Engineer: A methionine at the very tip of the target chain forms part of this site. The target is a BrnT family toxin from an unclassified Desulfovibrio: MNMEFEWDEAKRQSNLEKHGVDFIDAALVLADAPLILEDTRRDYGEQRCLALGEKNGLLFVVAFTLRDGAFRIISARRANARERRSYEKRIEQEATHPYDPA

The starting minibinder has 81 residues: SVRLFMGRIRNLVKDDEKFQKVRALLMRLVNWLEDNRGNINQDELKSLVKEVEADIRKIIKSPGIMWQITAYILIFVGRNQ

The two are predicted to dock like this:
């Protein structure tokens, strides 16, 4: 059961032009233990999530949905300063509530 | 890792009792992957994932939280086979 990714190729090209982020790199972010948040900015027809993940010291935000077990990438961009602070707070919270028995 | 995976789930499922039930269900998947390392049957894995997801849905009634759990499961399975 390998991770499967899909996207609209026109959206990949426009996202690369607009944000400088290739969906191929967004897929790598998704595959490398991202933080997943519910995307509450919109409702509309399907459940949508955000994945926040670091690559080369940069934080990326990938909007995606799940379709038949595949990750459909909708958009990808660099996180802004507010999003980085929120990400860091959440990572810190996880570090203070370990579940794993010693 | 399992620790990171469970940490993500702990953060979604704040209720202690619900978390322990969800953790137990996810550990079925974790243990199966470990027991079958190097010899993964894809049909069995798909069936187990569906079973575990269905059982978690009996506990987690928020569609948003369940969607996030599903995504974490798929990422974990993809990294650990």

Analyst: That methionine, M1, meets the binder's helix 3 and C-terminal end. Binder helix 4 lies across target strands carrying I36, F64, L66 and F71, while helices 1 and 2 reach toward target E94 and Y99. All structures and binding effects here are computed estimates that await experimental confirmation.

Engineer: Does L45F reduce the binder's affinity?

Analyst: Yes, predicted affinity falls. The helix 3 leucine rests against target M1, whereas phenylalanine only grazes it, suggesting the ring fits less well. The starting design remains our template, the best so far.

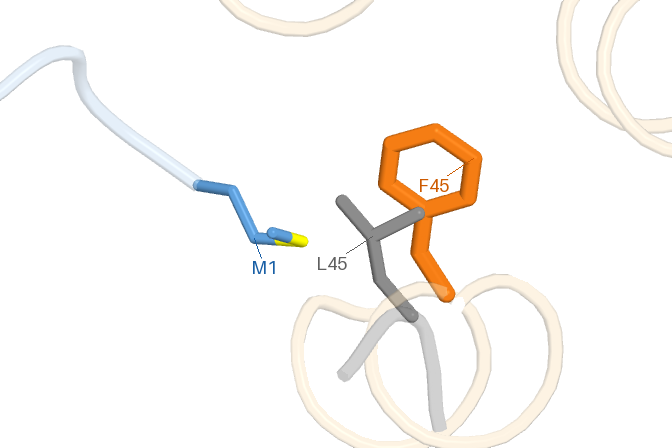
L45F beside target M1, with the old side chain gray, the new one orange and the target blue. These views use one predicted model apiece and draw its polar contacts as dashes; the text counts only contacts that most of the models share.

Engineer: Is L4N+K46W likely to reinforce the interaction?

Analyst: No, it is predicted to undermine it badly. Tryptophan keeps the lysine's contact with target M1, but binder L45 and V49 lose theirs. In helix 1, asparagine gives up a faint contact with target E94, and binder R8 stops packing there too. Either mutation could be responsible.

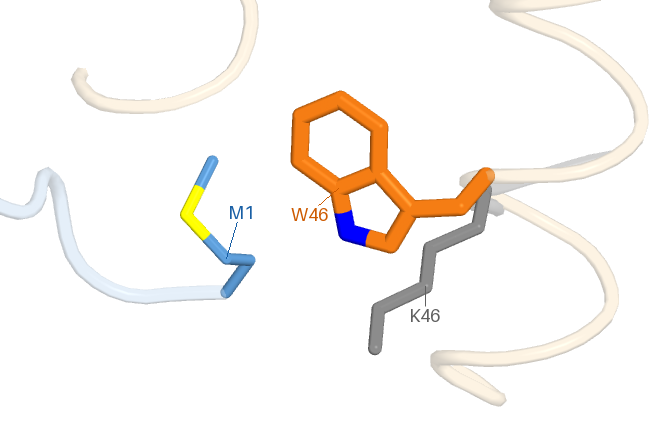
K46W beside target M1.

Engineer: Does A71G+L74P weaken or strengthen the grip?

Analyst: It greatly weakens the modelled grip. Glycine loses alanine's contact with target F64, and proline keeps target L66 and F71 but loses G69. Both residues tend to destabilize helices, so helix 4 may suffer.

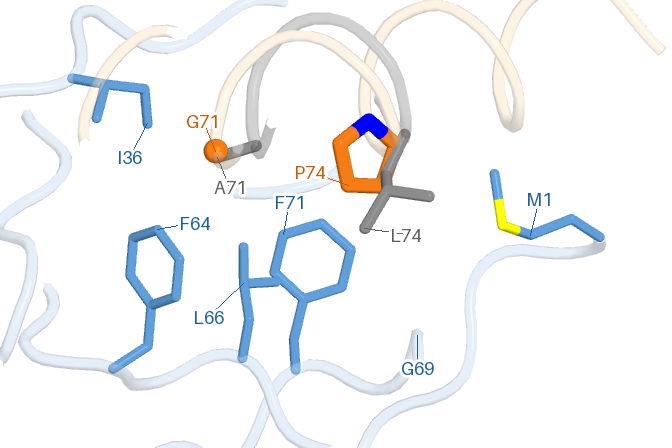
A71G+L74P with target F64, L66, G69 and F71.

Engineer: I'm deciding whether to order M6L+G78A. Does it bind better or worse than the template?

Analyst: Better, by prediction, so it becomes the template. Leucine keeps methionine's contact with target Y99. In helix 4, alanine's methyl settles against target M3, which glycine hardly reaches, and elsewhere binder R23 gains a hydrogen bond to target Y99. Filling a small gap may help, though neither mutation is tested alone.

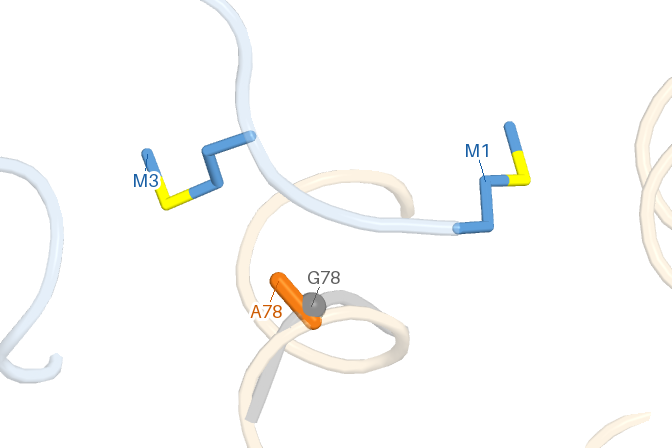
G78A with target M1 and M3.

Engineer: Does R23Y+Y72L bring stronger binding?

Analyst: No, computed binding weakens sharply. Binder position 23 trades its hydrogen bond to target Y99 for contact with target P101. Leucine at 72 still touches target I36 but has no hydroxyl to bond with its backbone. This variant cannot separate the two losses.

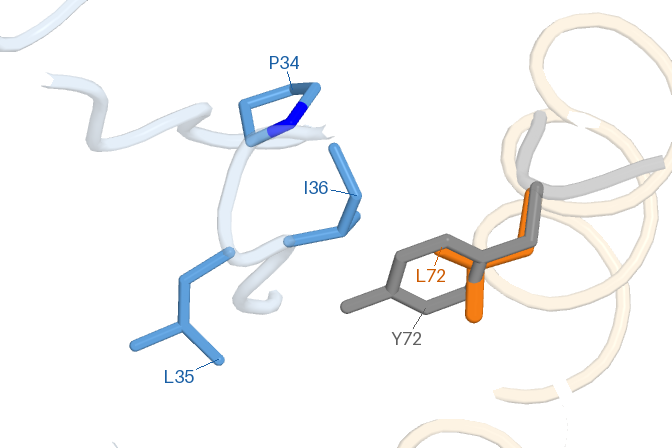
Y72L with target P34, L35 and I36.

Engineer: Give a verdict on L4F+M27F: tighter, looser or the same?

Analyst: Looser, in the prediction. Phenylalanine at 4 sits more fully against target A33 than leucine does, and position 27 has no lasting target contact either way. Binder R79 loses its packing against target D32, but the contacts offer no clear explanation.

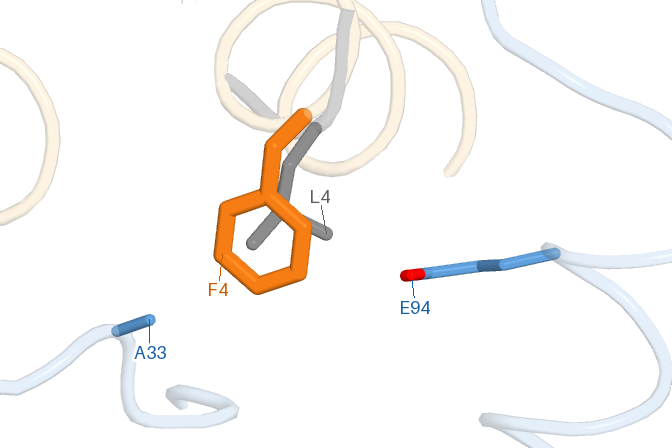
L4F with target A33 and E94.

Engineer: Does K46A+I75R reduce affinity?

Analyst: Yes, predicted affinity drops steeply, and the binder sits differently. Alanine loses the lysine's contact with target M1. Isoleucine at 75 nestles among target M3, P34 and F71, while arginine merely brushes A33. A long, charged side chain probably suits that greasy patch poorly, although K46A may contribute.

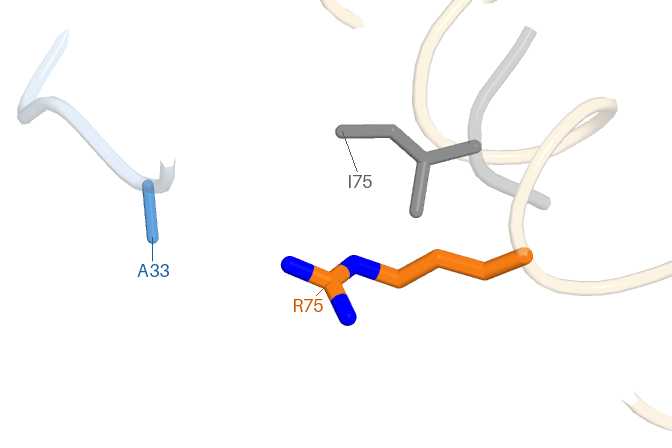
I75R near target A33, with the old binder laid onto the new pose.

Engineer: Is Q68Y likely to reinforce the interaction?

Analyst: No, it is expected to undermine it severely. This helix 4 glutamine hydrogen bonds to the backbone of target E38. Tyrosine keeps contact with target I36 and E38 and adds C49, but the bond disappears. Extra packing seems a poor substitute for that polar match.

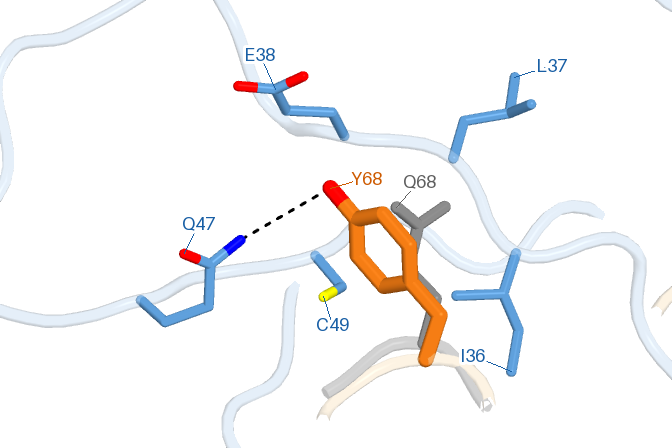
Q68Y with target I36, E38 and C49.

Engineer: Does A78I weaken or strengthen the grip?

Analyst: The predicted grip is far weaker. Isoleucine meets target F5 and F71 instead of M3, while binder Q42, L45 and V49 lose contacts with target M1. The branched side chain probably crowds the target's N-terminus out of place.

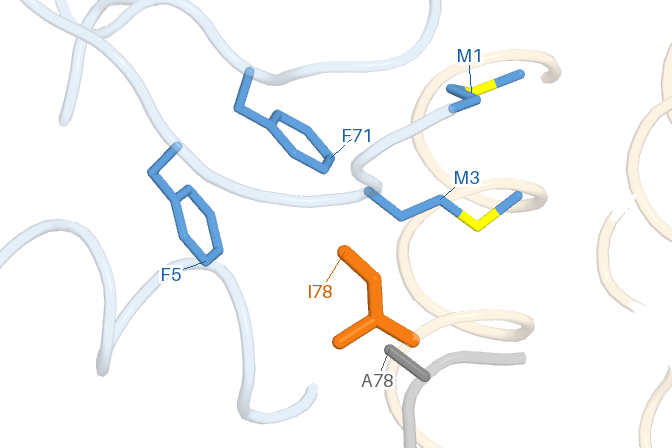
A78I with target M1, M3, F5 and F71.

Engineer: If I order N11H+Q20E, should I expect better or worse binding?

Analyst: Better binding is predicted, and both mutations join the template. Asparagine in helix 1 only skims target E94, whereas histidine lies against target R90 and hydrogen bonds to it. Position 20 has no steady target contact before or after. Histidine offers a plausible explanation, but the added negative charge could matter too.

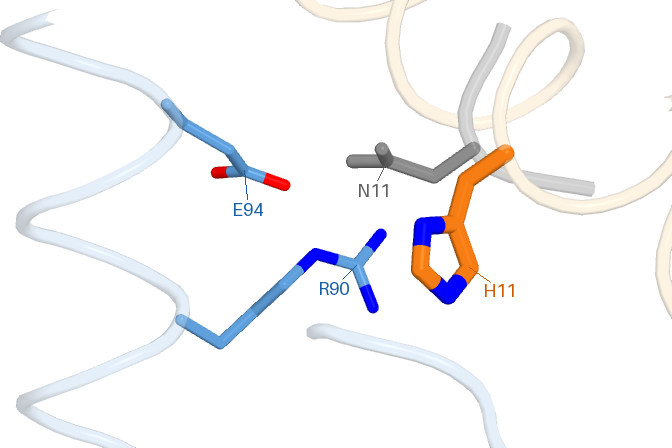
N11H with target R90 and E94.

Engineer: Does R8K+R23K give stronger binding than this template?

Analyst: No, modelled binding weakens. Lysine at 8 preserves the salt bridge to target E94, but loses arginine's packing against target L35 and E94 and its bond to the P34 backbone. Lysine at 23 still bonds to target Y99. That hints that charge alone is insufficient at 8, without isolating it.

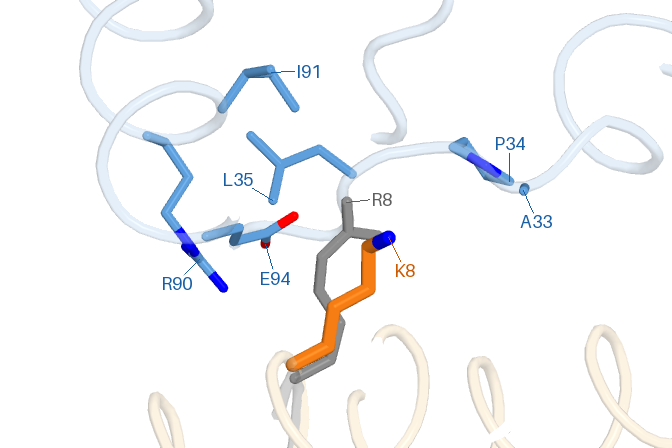
R8K with target P34, L35 and E94.

Engineer: Your verdict on W67V: tighter, looser or the same?

Analyst: Tighter, as computed, so valine enters the template. It retains target Q47, C49 and L66 while giving up tryptophan's contacts with R48 and T65. Binder P63 now reaches target Q47, and binder A71 reaches target F71. Less bulk may let helix 4 seat more closely.

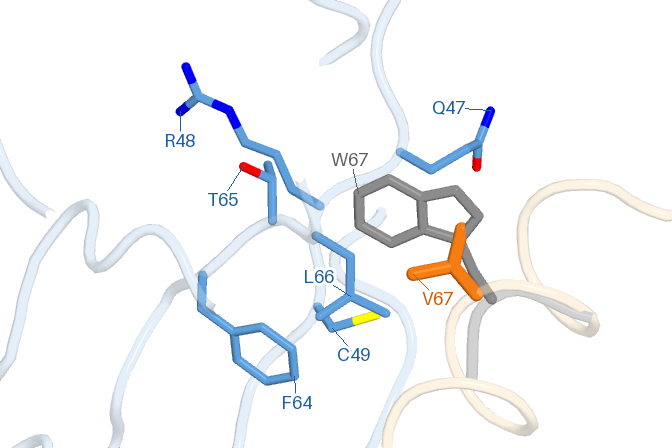
W67V with target Q47, R48, C49, T65 and L66.

Engineer: Does L6V+Y72N reduce affinity?

Analyst: No, predicted affinity is about steady, and the template stays. Valine still meets target Y99. Asparagine loses tyrosine's backbone bond to target I36 and most of its packing. That bond therefore looks dispensable, which cautions against blaming its loss for the R23Y+Y72L result.

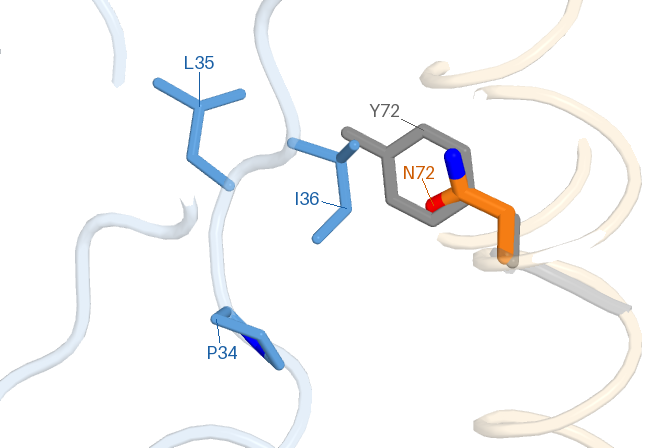
Y72N with target P34, L35 and I36.

Engineer: Is I75N likely to reinforce the interaction?

Analyst: No, the prediction leaves it much as it is, so isoleucine stays. Asparagine keeps target M3, loses P34 and F71, and hydrogen bonds to the backbone of target L30. Binder R79 loses its links to target A31 and D32. The new bond may offset those losses.

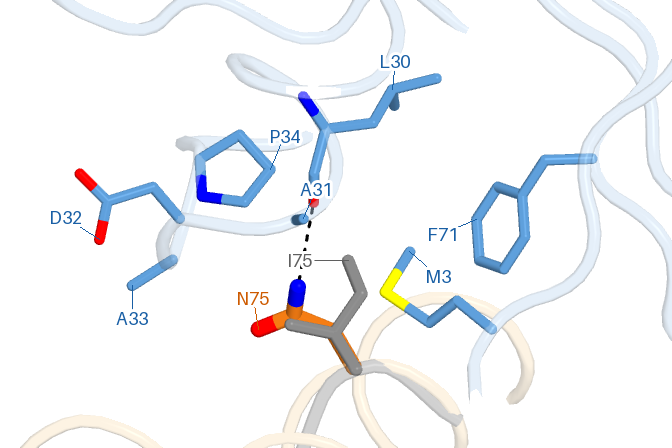
I75N with target M3, L30, P34 and F71.

Engineer: Does V67M weaken or strengthen the grip?

Analyst: Neither, the modelled grip is essentially unchanged, and valine stays. Methionine touches the same target residues plus R48. Its flexible chain may fit more easily than tryptophan's rigid rings, but the extra reach brings no evident gain.

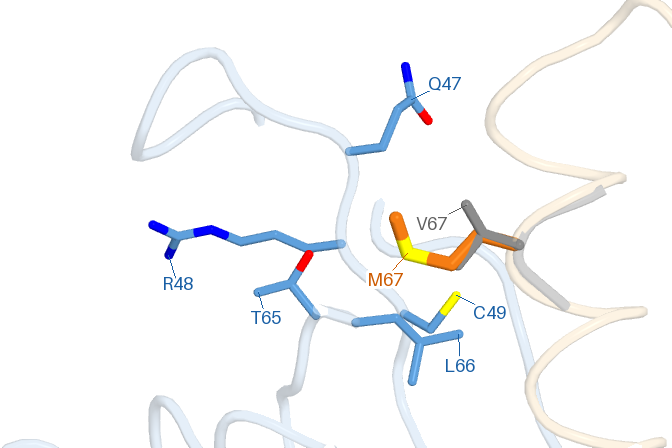
V67M with target Q47, R48, C49 and L66.

Engineer: I'm considering ordering T70Y. Better or worse than the template?

Analyst: Far worse, by prediction. Threonine in helix 4 rests against target L66. With tyrosine, the binder has no reliable modelled placement, so there are no new contacts to interpret. The ring may simply be too large.

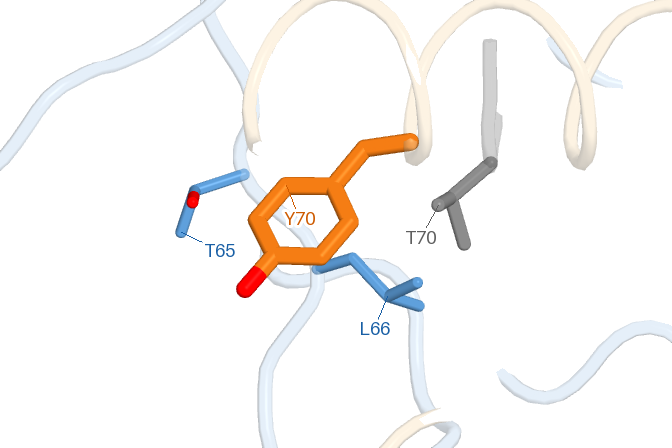
T70Y with target T65 and L66.

Engineer: Which design comes out best overall?

Analyst: The one carrying M6L+N11H+Q20E+W67V+G78A, with a confidently modelled interface and far better predicted binding than the start: SVRLFLGRIRHLVKDDEKFEKVRALLMRLVNWLEDNRGNINQDELKSLVKEVEADIRKIIKSPGIMVQITAYILIFVARNQ

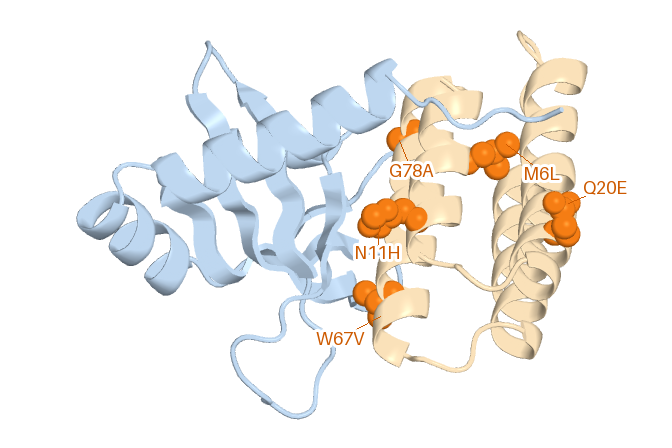
The final complex, with the target pale blue, the binder pale orange and side chains that differ from the start as orange spheres.

Engineer: What does this target want from a binder?

Analyst: The predictions favor a closely seated helix 4 with modestly sized side chains: valine or methionine at 67, threonine at 70, and alanine at 78 against target M3. Binder A71 and L74 cover the hydrophobic strands, and Q68 bonds to the target E38 backbone. Position 75 accepts isoleucine or asparagine, and 72 appears not to require tyrosine.

Around that core, they favor binder L45 and K46 against target M1, R8 spanning target P34 and E94, and H11 by target R90, with an aliphatic residue at 6 and a hydrogen bond donor at 23 near target Y99. Apart from L45, those preferences rest on paired mutations.

They disfavor the aromatic residues tried at 45, 67, 68 and 70, and isoleucine at 78. Paired variants also argue against glycine at 71 with proline at 74, and against arginine at 75.